Target: anti-sigma factor antagonist from Planctomycetota.

Target sequence: MQIDVQHHGAIPVVRAFGDLTGGNNTLLVDEVVKLLDQGKTRLVLDLSHVAFIGSLGIGDLVRVVTQANSMGGKVILAALSPFVDGVLKTTKLDRFFDVSPSVDEAVGRIGK

Starting nanobody, numbered sequentially along the chain: EVQLVESGGGLVQAGGSLRLSCVASGIDIRLYALAWYRQPPGNERDWVATIFLSKTDYADSVKGRFTVSRDNAKNTLYLQMNSLEPEDTATYYCWDFVNAIWGQGTLVTVSS

The predicted pose of the binder on its target:
Amino acid sequence: MQIDVQHHGAIPVVRAFGDLTGGNNTLLVDEVVKLLDQGKTRLVLDLSHVAFIGSLGIGDLVRVVTQANSMGGKVILAALSPFVDGVLKTTKLDRFFDVSPSVDEAVGRIGK
Amino acid sequence: EVQLVESGGGLVQAGGSLRLSCVASGIDIRLYALAWYRQPPGNERDWVATIFLSKTDYADSVKGRFTVSRDNAKNTLYLQMNSLEPEDTATYYCWDFVNAIWGQGTLVTVSS
């Protein structure tokens, strides 16, 4: 898995490429924590290039959202593949995450 | 090492109440997404309730009868089960979304 960080104005957009397998691969969590430590506590995760998520990958999403929330921030999950969206629904986490159909929609509303 | 240990199961009459406990070690339950599942005899595990980000959600079959809560000082997740019905008979499991682990389960039997 690879991570790319873009900025749309002041809003960081963290783009993930490849499968979210979690566990020993901490790249997503590490990049988000780095942004949070810089004071960028409101951010978008672009998951449009993520076709698969495993159980520990779900754990990484929980960790990222929890960390941002603990600092008074917010994470929007954007552009979920049908598979990733289905996993969130099956695990009943879809109601707890803030999900957007697109990165542009997410960026437009994360400022409020 | 992350562990979840359920307790509080037993035999109860229909209309009765039980409180299940899930004691966590190796995690701070305030920072995690946790769920209760149940496995009726001879059936698959069914989702019961989730707590994440101080929000809760319940399966339709238990809404209004079951309440999930946590005691942060004891690092313990609870499931208060009221107005129990024979259909609630199952082994109840605690689930940690971050580490993708189950507890060992606690058996609840509701007699008519």
């Amino acid at each position: 898995m690879q991570i790319d960080v873009q900025h749309h104005g002041a809003i960081p957009v963290v783009r993930a490429f490849g499968d979210l397998t979690g566990g020993n691969n901490t790249l997503l969590v590490d990049e988000v924590v780095k942004l949070l430590d810089q004071g960028k506590t409101r951010l978008v995760l672009d998951l449009s290039h993520v076709a698969f998520i495993g159980s520990l990958g779900i754990g990484d999403l929980v960790r990222v959202v929890t960390q941002a929330n603990s600092m008074g921030g917010k994470v929007i999950l954007a552009a979920l593949s049908p598979f990733v969206d289905g996993v969130l629904k099956t695990t009943k986490l879809d109601r707890f995450f803030d999900v957007s159909p697109s990165v542009d929609e997410a960026v437009g509303r994360i400022g409020k | 090492e992350v562990q979840l240990v359920e307790s509080g199961g037993g035999l109860v009459q229909a209309g009765g109440s039980l409180r299940l406990s899930c004691v966590a070690s190796g995690i701070d339950i305030r920072l995690y997404a946790l769920a209760w599942y149940r496995q009726p005899p001879g059936n698959e595990r069914d989702w019961v309730a989730t707590i994440f980000l101080s929000k809760t959600d319940y399966a339709d079959s238990v809404k209004g009868r079951f309440t999930v809560s946590r005691d942060n000082a004891k690092n313990t997740l609870y499931l208060q089960m009221n107005s129990l019905e024979p259909e609630d008979t199952a082994t109840y499991y605690c689930w940690d979304f971050v580490n993708a682990i189950w507890g060992q389960g606690t058996l609840v039997t509701v007699s008519s």

All structures and effects of sequence changes described here were computed by structure prediction, not measured.

Relative to the starting design, F52I/S54D/N99T seemed to strongly disfavor complex formation in the prediction. The binder's F52, in CDR2, had rested against a hydrophobic patch formed by the target's V62, V65, F96 and F97, whereas binder S54 and N99 had made little or no contact. The variant could not be placed reliably on the target. Losing the aromatic ring was a plausible cause, though it was not tested alone.

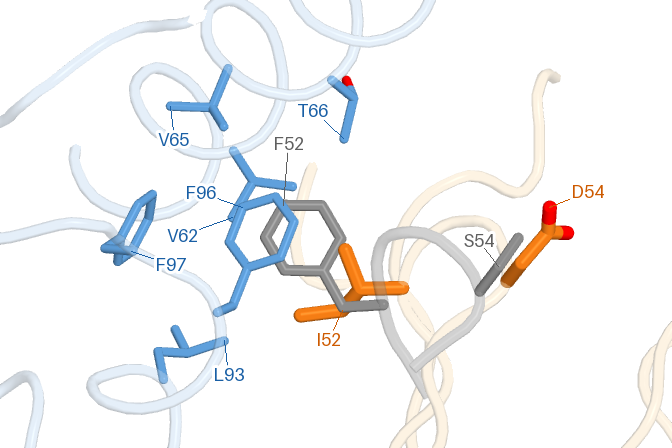
F52I and S54D near target V62, V65, F96 and F97, with old side chains in gray, new ones in orange and target residues in blue. Dashes in these pictures mark polar contacts in a single prediction; the text goes by what most predictions agree on, which may be fewer bonds.

With A100V, affinity was predicted to decrease. The binder's A100, in CDR3, had touched the target's helical S55, and valine reached target L56 as well. The added contact brought no benefit, perhaps because a branched side chain fitted this spot less comfortably than a methyl group.

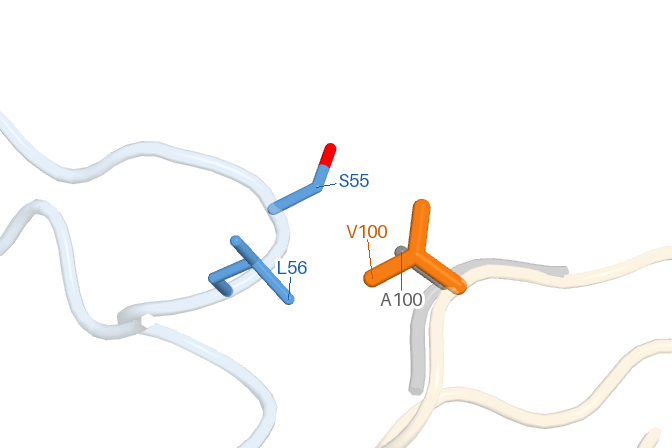
A100V beside target S55 and L56.

For L31I/T56N/V98I, predicted binding moved downward. In CDR1, binder I31 kept the leucine's contact with target T66 and added a backbone hydrogen bond to it. Binder I98 extended the valine's contacts from target V62 and R63 to G59, while binder position 56 still only grazed target F96. These gains did not explain the decline.

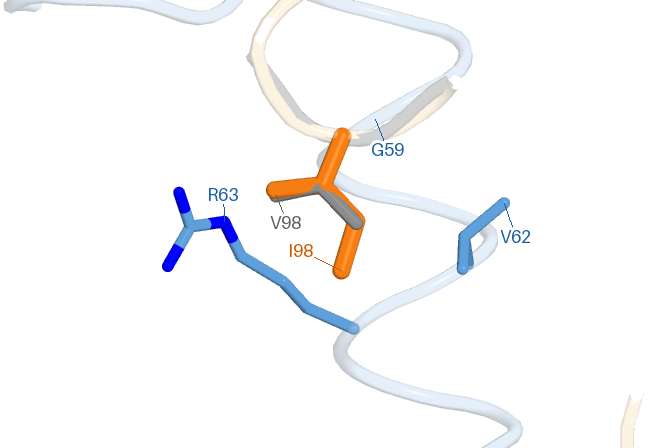
V98I beside target G59, V62 and R63.

The A33K/F52I/V98Y variant fell far short of the working design, still the starting sequence, in predicted binding. All three original binder residues had touched target V62, and no dependable complex was modelled without them. A long, charged lysine and a bulky tyrosine may have been hard to accommodate around that valine, particularly with the ring at 52 gone.

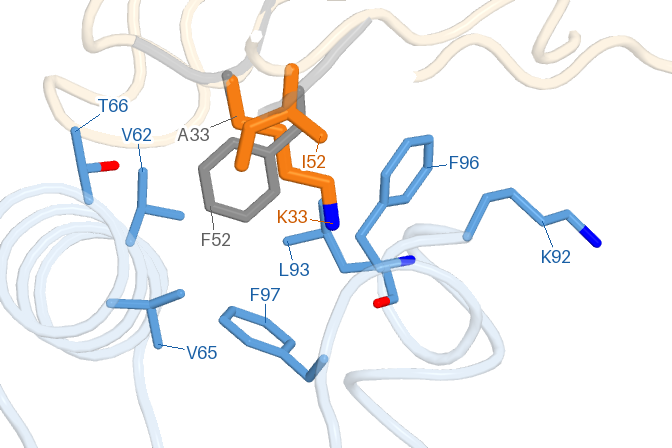
F52I and A33K laid onto the earlier design's pose, near target V62, V65, F96 and F97.

Compared with the working design, A33S/F52W/F97H appeared to make complex formation much less favorable in the model. Binder A33 and F52 had lain against target V62, and the binder's F97, in CDR3, against target L93. The variant's placement was uncertain. Serine and histidine brought polarity to nonpolar contacts while tryptophan added bulk, and this step could not separate their effects.

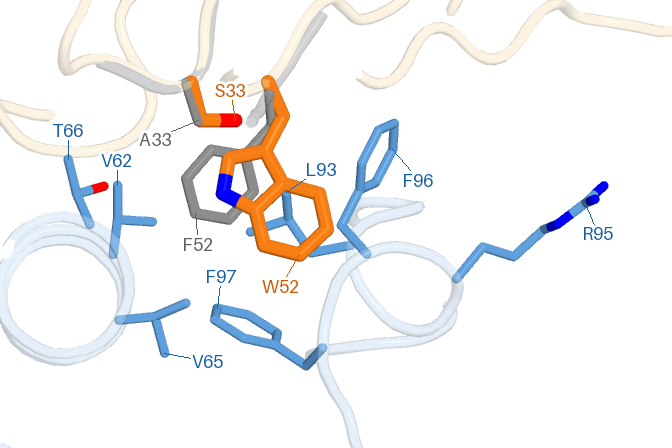
F52W and A33S laid onto the earlier design's pose, near target V62, V65, L93 and F96.

The next step, F52L/V98T, was expected to lower affinity. Binder L52 kept contact with target F96 but no longer reached target V62, V65 or F97. Binder T98 also let go of V62, although it stayed against target R63 and formed a backbone hydrogen bond with it. Binder N99 gained a hydrogen bond to R63 too. The new polar contacts apparently did not make up for the lost hydrophobic packing.

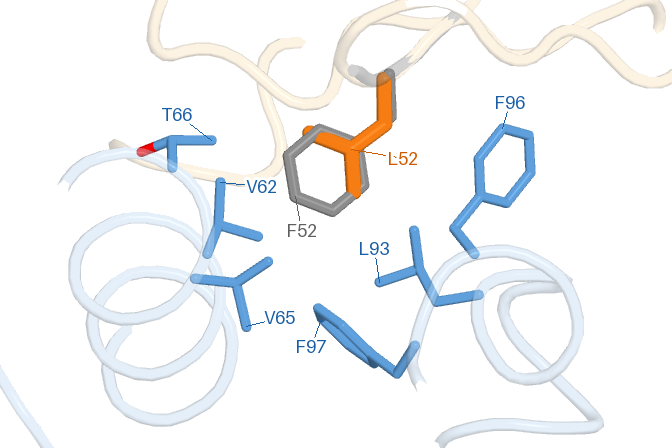
F52L near target V62, V65, F96 and F97.

L31T/D57W sent predicted binding sharply downward. Binder L31 had touched target T66, and binder D57, in CDR2, had lain against the target's loop residues R95 and F96, forming a salt bridge with the arginine. No trustworthy arrangement emerged for the variant. Replacing the carboxylate with a large neutral ring removed that charge pairing, a likely cost, although L31T may have contributed.

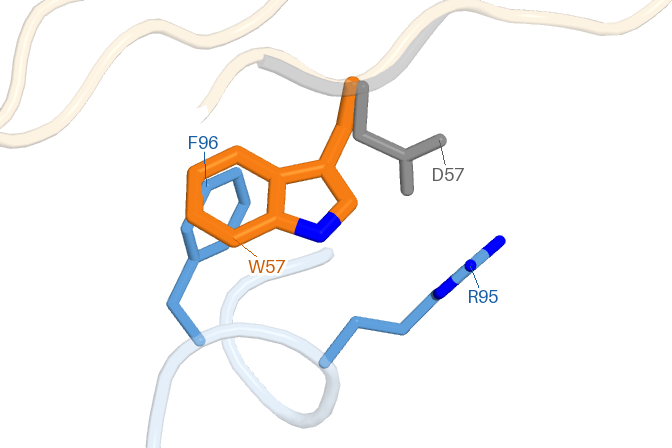
D57W laid onto the earlier design's pose, beside target R95 and F96.

In modelled binding, A33P/F52K/F97V greatly underperformed the working design. The original binder residues had covered target V62, V65, L93, F96 and F97, and the variant found no convincing position. Lysine would have brought a charge to this hydrophobic surface, valine offered less reach than phenylalanine, and proline may have disturbed the binder's backbone.

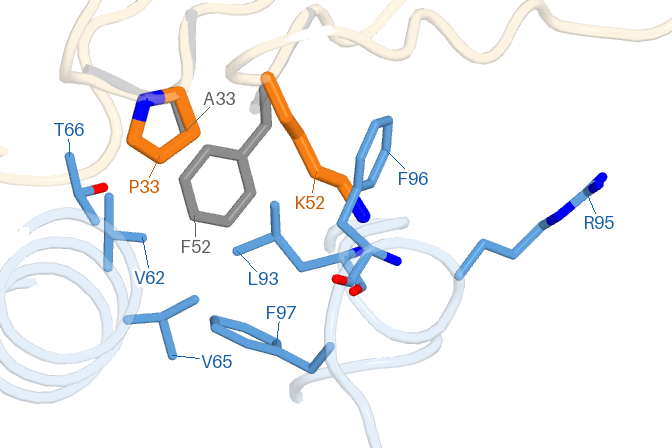
F52K and A33P laid onto the earlier design's pose, near target V62, V65, F96 and F97.

Against the working design, F52M/K55V/D57Y was computed to disfavor the complex heavily. All three CDR2 residues had touched target F96, and binder D57 had also paired with target R95. The variant's contacts could not be read with confidence. Reshaping so much of the surface around F96 while giving up the salt bridge may have been too disruptive.

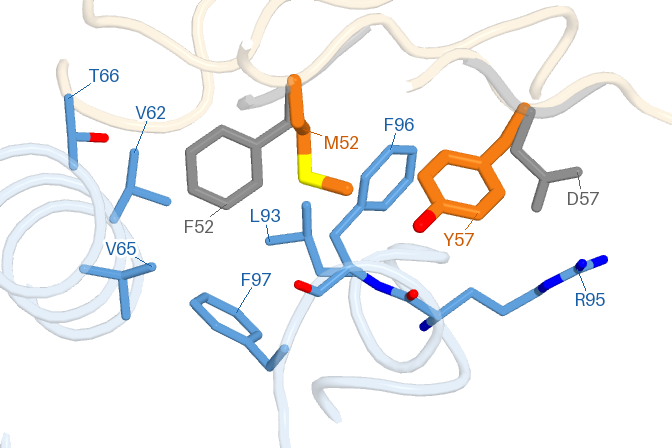
F52M and D57Y laid onto the earlier design's pose, near target V62, R95 and F96.

With I29V/F52W, predicted affinity increased. Binder position 29 made no lasting target contact before or after. Binder W52 retained the phenylalanine's contacts with target V62, V65, F96 and F97, reached target L93, and formed a hydrogen bond to target T66. Tryptophan offers a broader ring and an NH donor, which suited a hydrophobic patch bordered by threonine and made it the likelier source of the gain. The earlier loss with A33S/F52W/F97H therefore probably owed more to the accompanying substitutions. I29V/F52W was carried forward as the working design.

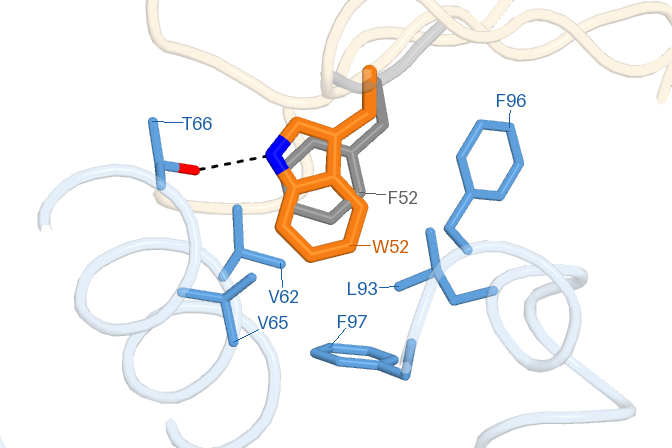
F52W among target V62, V65, T66, L93, F96 and F97.

For R30K/S54D/F97Y, the direction of predicted binding was upward. Binder positions 30 and 54 stayed clear of the target. Binder Y97 preserved the ring's contact with target L93, added contact with target T91, and hydrogen-bonded to the T91 backbone. Binder D57 lost its packing against target R95. The tyrosine hydroxyl was the most plausible explanation, since it could supply a polar anchor without sacrificing the ring, but it was not isolated. All three substitutions entered the working design.

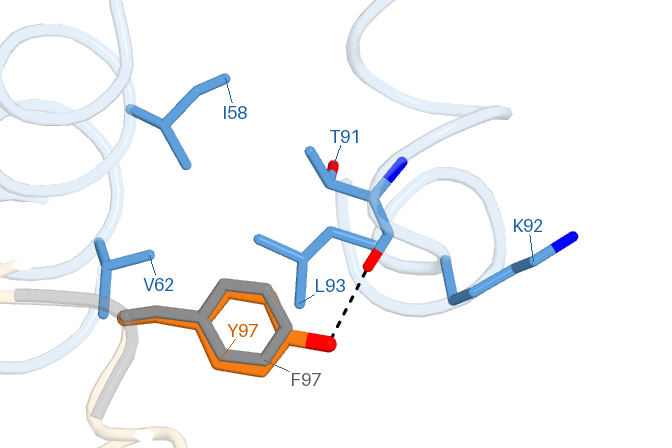
F97Y near target T91 and L93.

The W52F/Y97F variant bound much less well than the working design in the prediction. Restoring both binder phenylalanines removed the hydrogen bonds to target T66 and the T91 backbone, along with the contacts of position 52 with target L93 and position 97 with target T91. Binder L31 picked up packing and a backbone hydrogen bond at T66, evidently too little to compensate. Because V29, K30 and D54 remained, this step supported the joint importance of binder W52 and Y97.

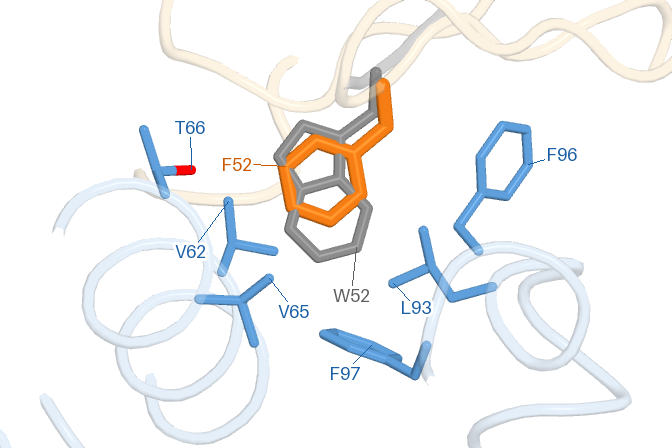
W52F near target V62, V65, T66, L93, F96 and F97.

Relative to the working design, A33M/W52V/V98L seemed to hinder modelled complex formation severely. These binder positions had all converged on target V62, and the variant could not be positioned with any assurance. Valine lacked both the reach and the hydrogen-bond donor of tryptophan, and larger residues at 33 and 98 were apparently no replacement, even though all three were hydrophobic.

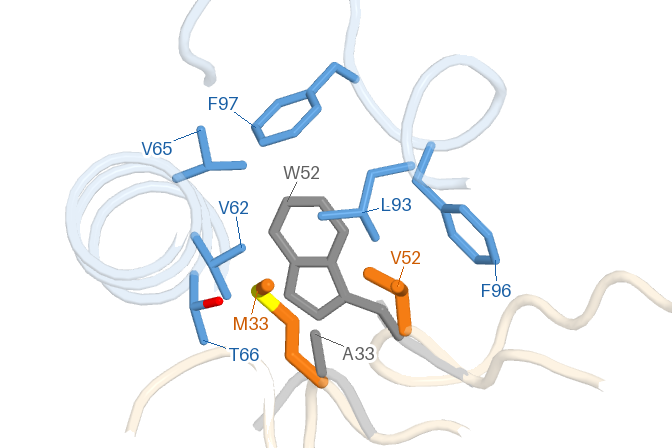
W52V and A33M laid onto the earlier design's pose, near target V62, V65, T66 and F96.

Under W52M/Y97F, affinity was expected to fall. Binder M52 touched target V62, V65, T66, F96 and F97 but lost L93 and the hydrogen bond to T66, while binder F97 lost its hold on target T91. Elsewhere, binder L31 gained a backbone hydrogen bond to T66, binder L53 touched T66, and binder D57 packed against target R95 again. The decline was milder than with W52F/Y97F, suggesting that flexible methionine could fill the patch reasonably well and that aromaticity alone was not decisive.

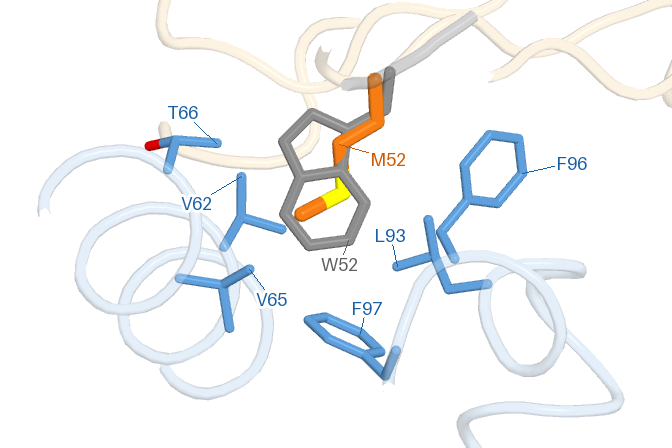
W52M near target V62, V65, T66, F96 and F97.

L53G/Y97W/A100G took predicted binding steeply downward. The glycines removed binder L53's contact with target N69 and binder A100's faint contact with target S55 and L56. Binder W97 touched target I58 as well as T91 and L93, but lacked the hydrogen bond to the T91 backbone. That loss, the missing side chains and greater loop flexibility could each have contributed.

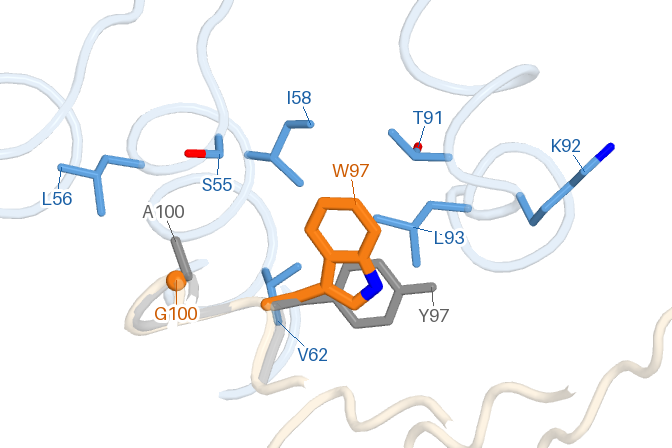
Y97W and A100G near target S55, L56, I58, T91 and L93.

The Y32S variant outperformed the working design in predicted binding. Neither tyrosine nor serine at this CDR1 position made a persistent contact with the target, so the contacts did not account for the gain. The smaller residue may have helped the loop settle beside binder A33, which touched target V62. Y32S was added to the working design.

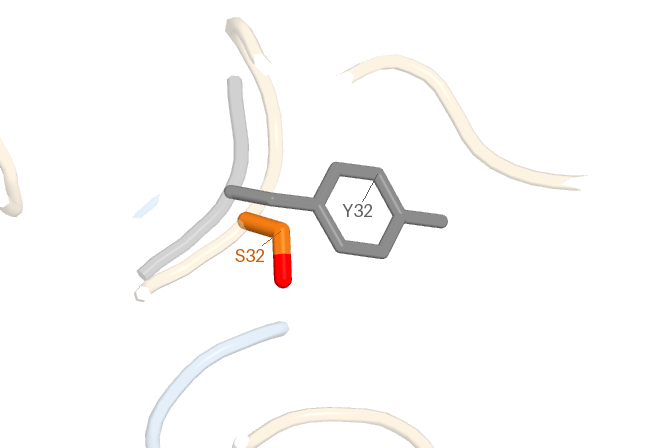
Y32S, with no target residue close enough to be drawn.

Compared with that working design, A33V/Y97W was predicted to disfavor complex formation strongly. Binder V33 touched target V62 just as alanine had. Binder W97 again reached target I58 and kept T91 and L93, but gave up the backbone hydrogen bond. Both variants containing W97 had now fared badly, hinting that the tyrosine hydroxyl mattered more than extra ring area, although crowding by V33 could not be excluded.

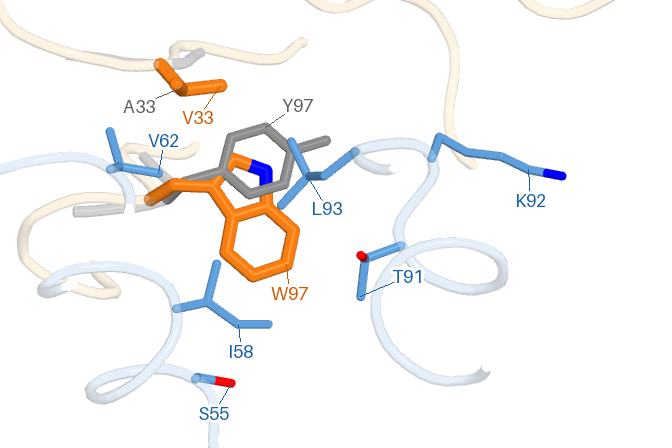
Y97W and A33V near target I58, V62, T91 and L93.

With T50Y/N99H, the model pointed to a large drop in affinity. Binder Y50, in CDR2, kept the threonine's contact with target F96 and added target K92, while binder position 99 still only brushed target L56. Neither position lost a contact, so the cause was unclear. The large ring may have crowded the target's loop, where binder W47 also met K92.

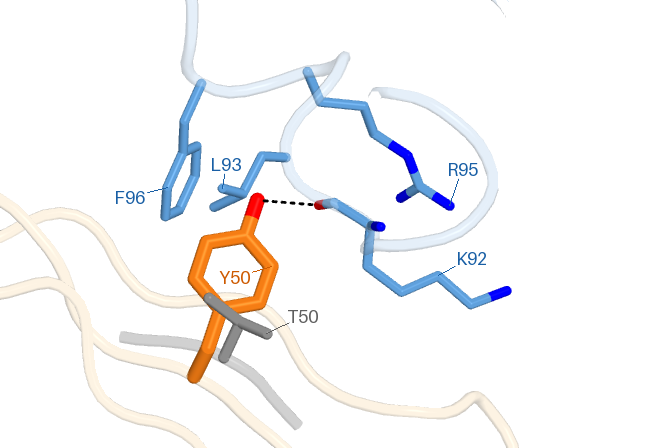
T50Y near target K92 and F96.

The best design overall was the one reached with Y32S, carrying I29V/R30K/Y32S/F52W/S54D/F97Y. Its predicted binding was far better than that of the starting design, and its interface was modelled with confidence.

Final sequence: EVQLVESGGGLVQAGGSLRLSCVASGIDVKLSALAWYRQPPGNERDWVATIWLDKTDYADSVKGRFTVSRDNAKNTLYLQMNSLEPEDTATYYCWDYVNAIWGQGTLVTVSS

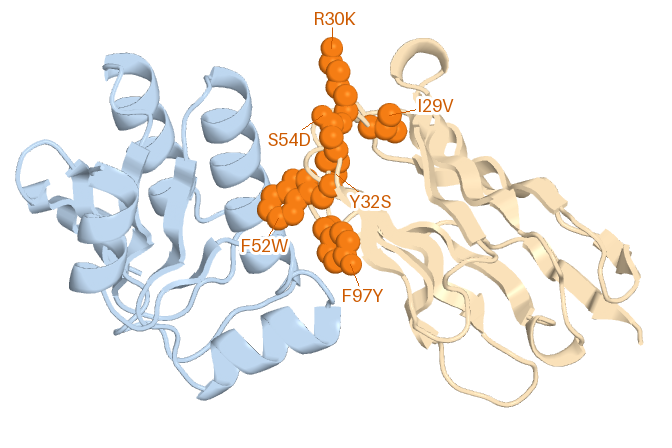
The whole final complex, with the target in pale blue, the binder in pale orange and side chains that differ from the start as orange spheres.

Taken together, the predictions favored a binder that covered the target's hydrophobic surface and hydrogen-bonded at its edges. Binder position 52 did best with tryptophan, lying against target V62, V65, F96 and F97 and bonding to T66. Binder position 97 did best with tyrosine, touching target T91 and L93 and bonding to the T91 backbone.

Around these anchors, the favored design kept compact residues at binder A33 against target V62, V98 against V62 and R63, T50 against F96, and A100 against S55. Binder D57 supplied a negative charge for target R95, binder K55 and D57 flanked target F96, binder L53 met target N69, and framework W47 met target K92. Away from the contacts, serine was preferred to tyrosine at binder position 32. The binder's framework K63 remained close to the like-charged target R95, a possible liability that went untested.

The predictions argued against shrinking or charging binder position 52, replacing the tyrosine at 97 or the acid at 57, and adding bulk at 33, 50, 98 or 100. Most of those cautions rested on combined substitutions, with only A100V tested alone. Extra contacts were not enough in themselves, since several variants touched more of the target and were still predicted to bind less well.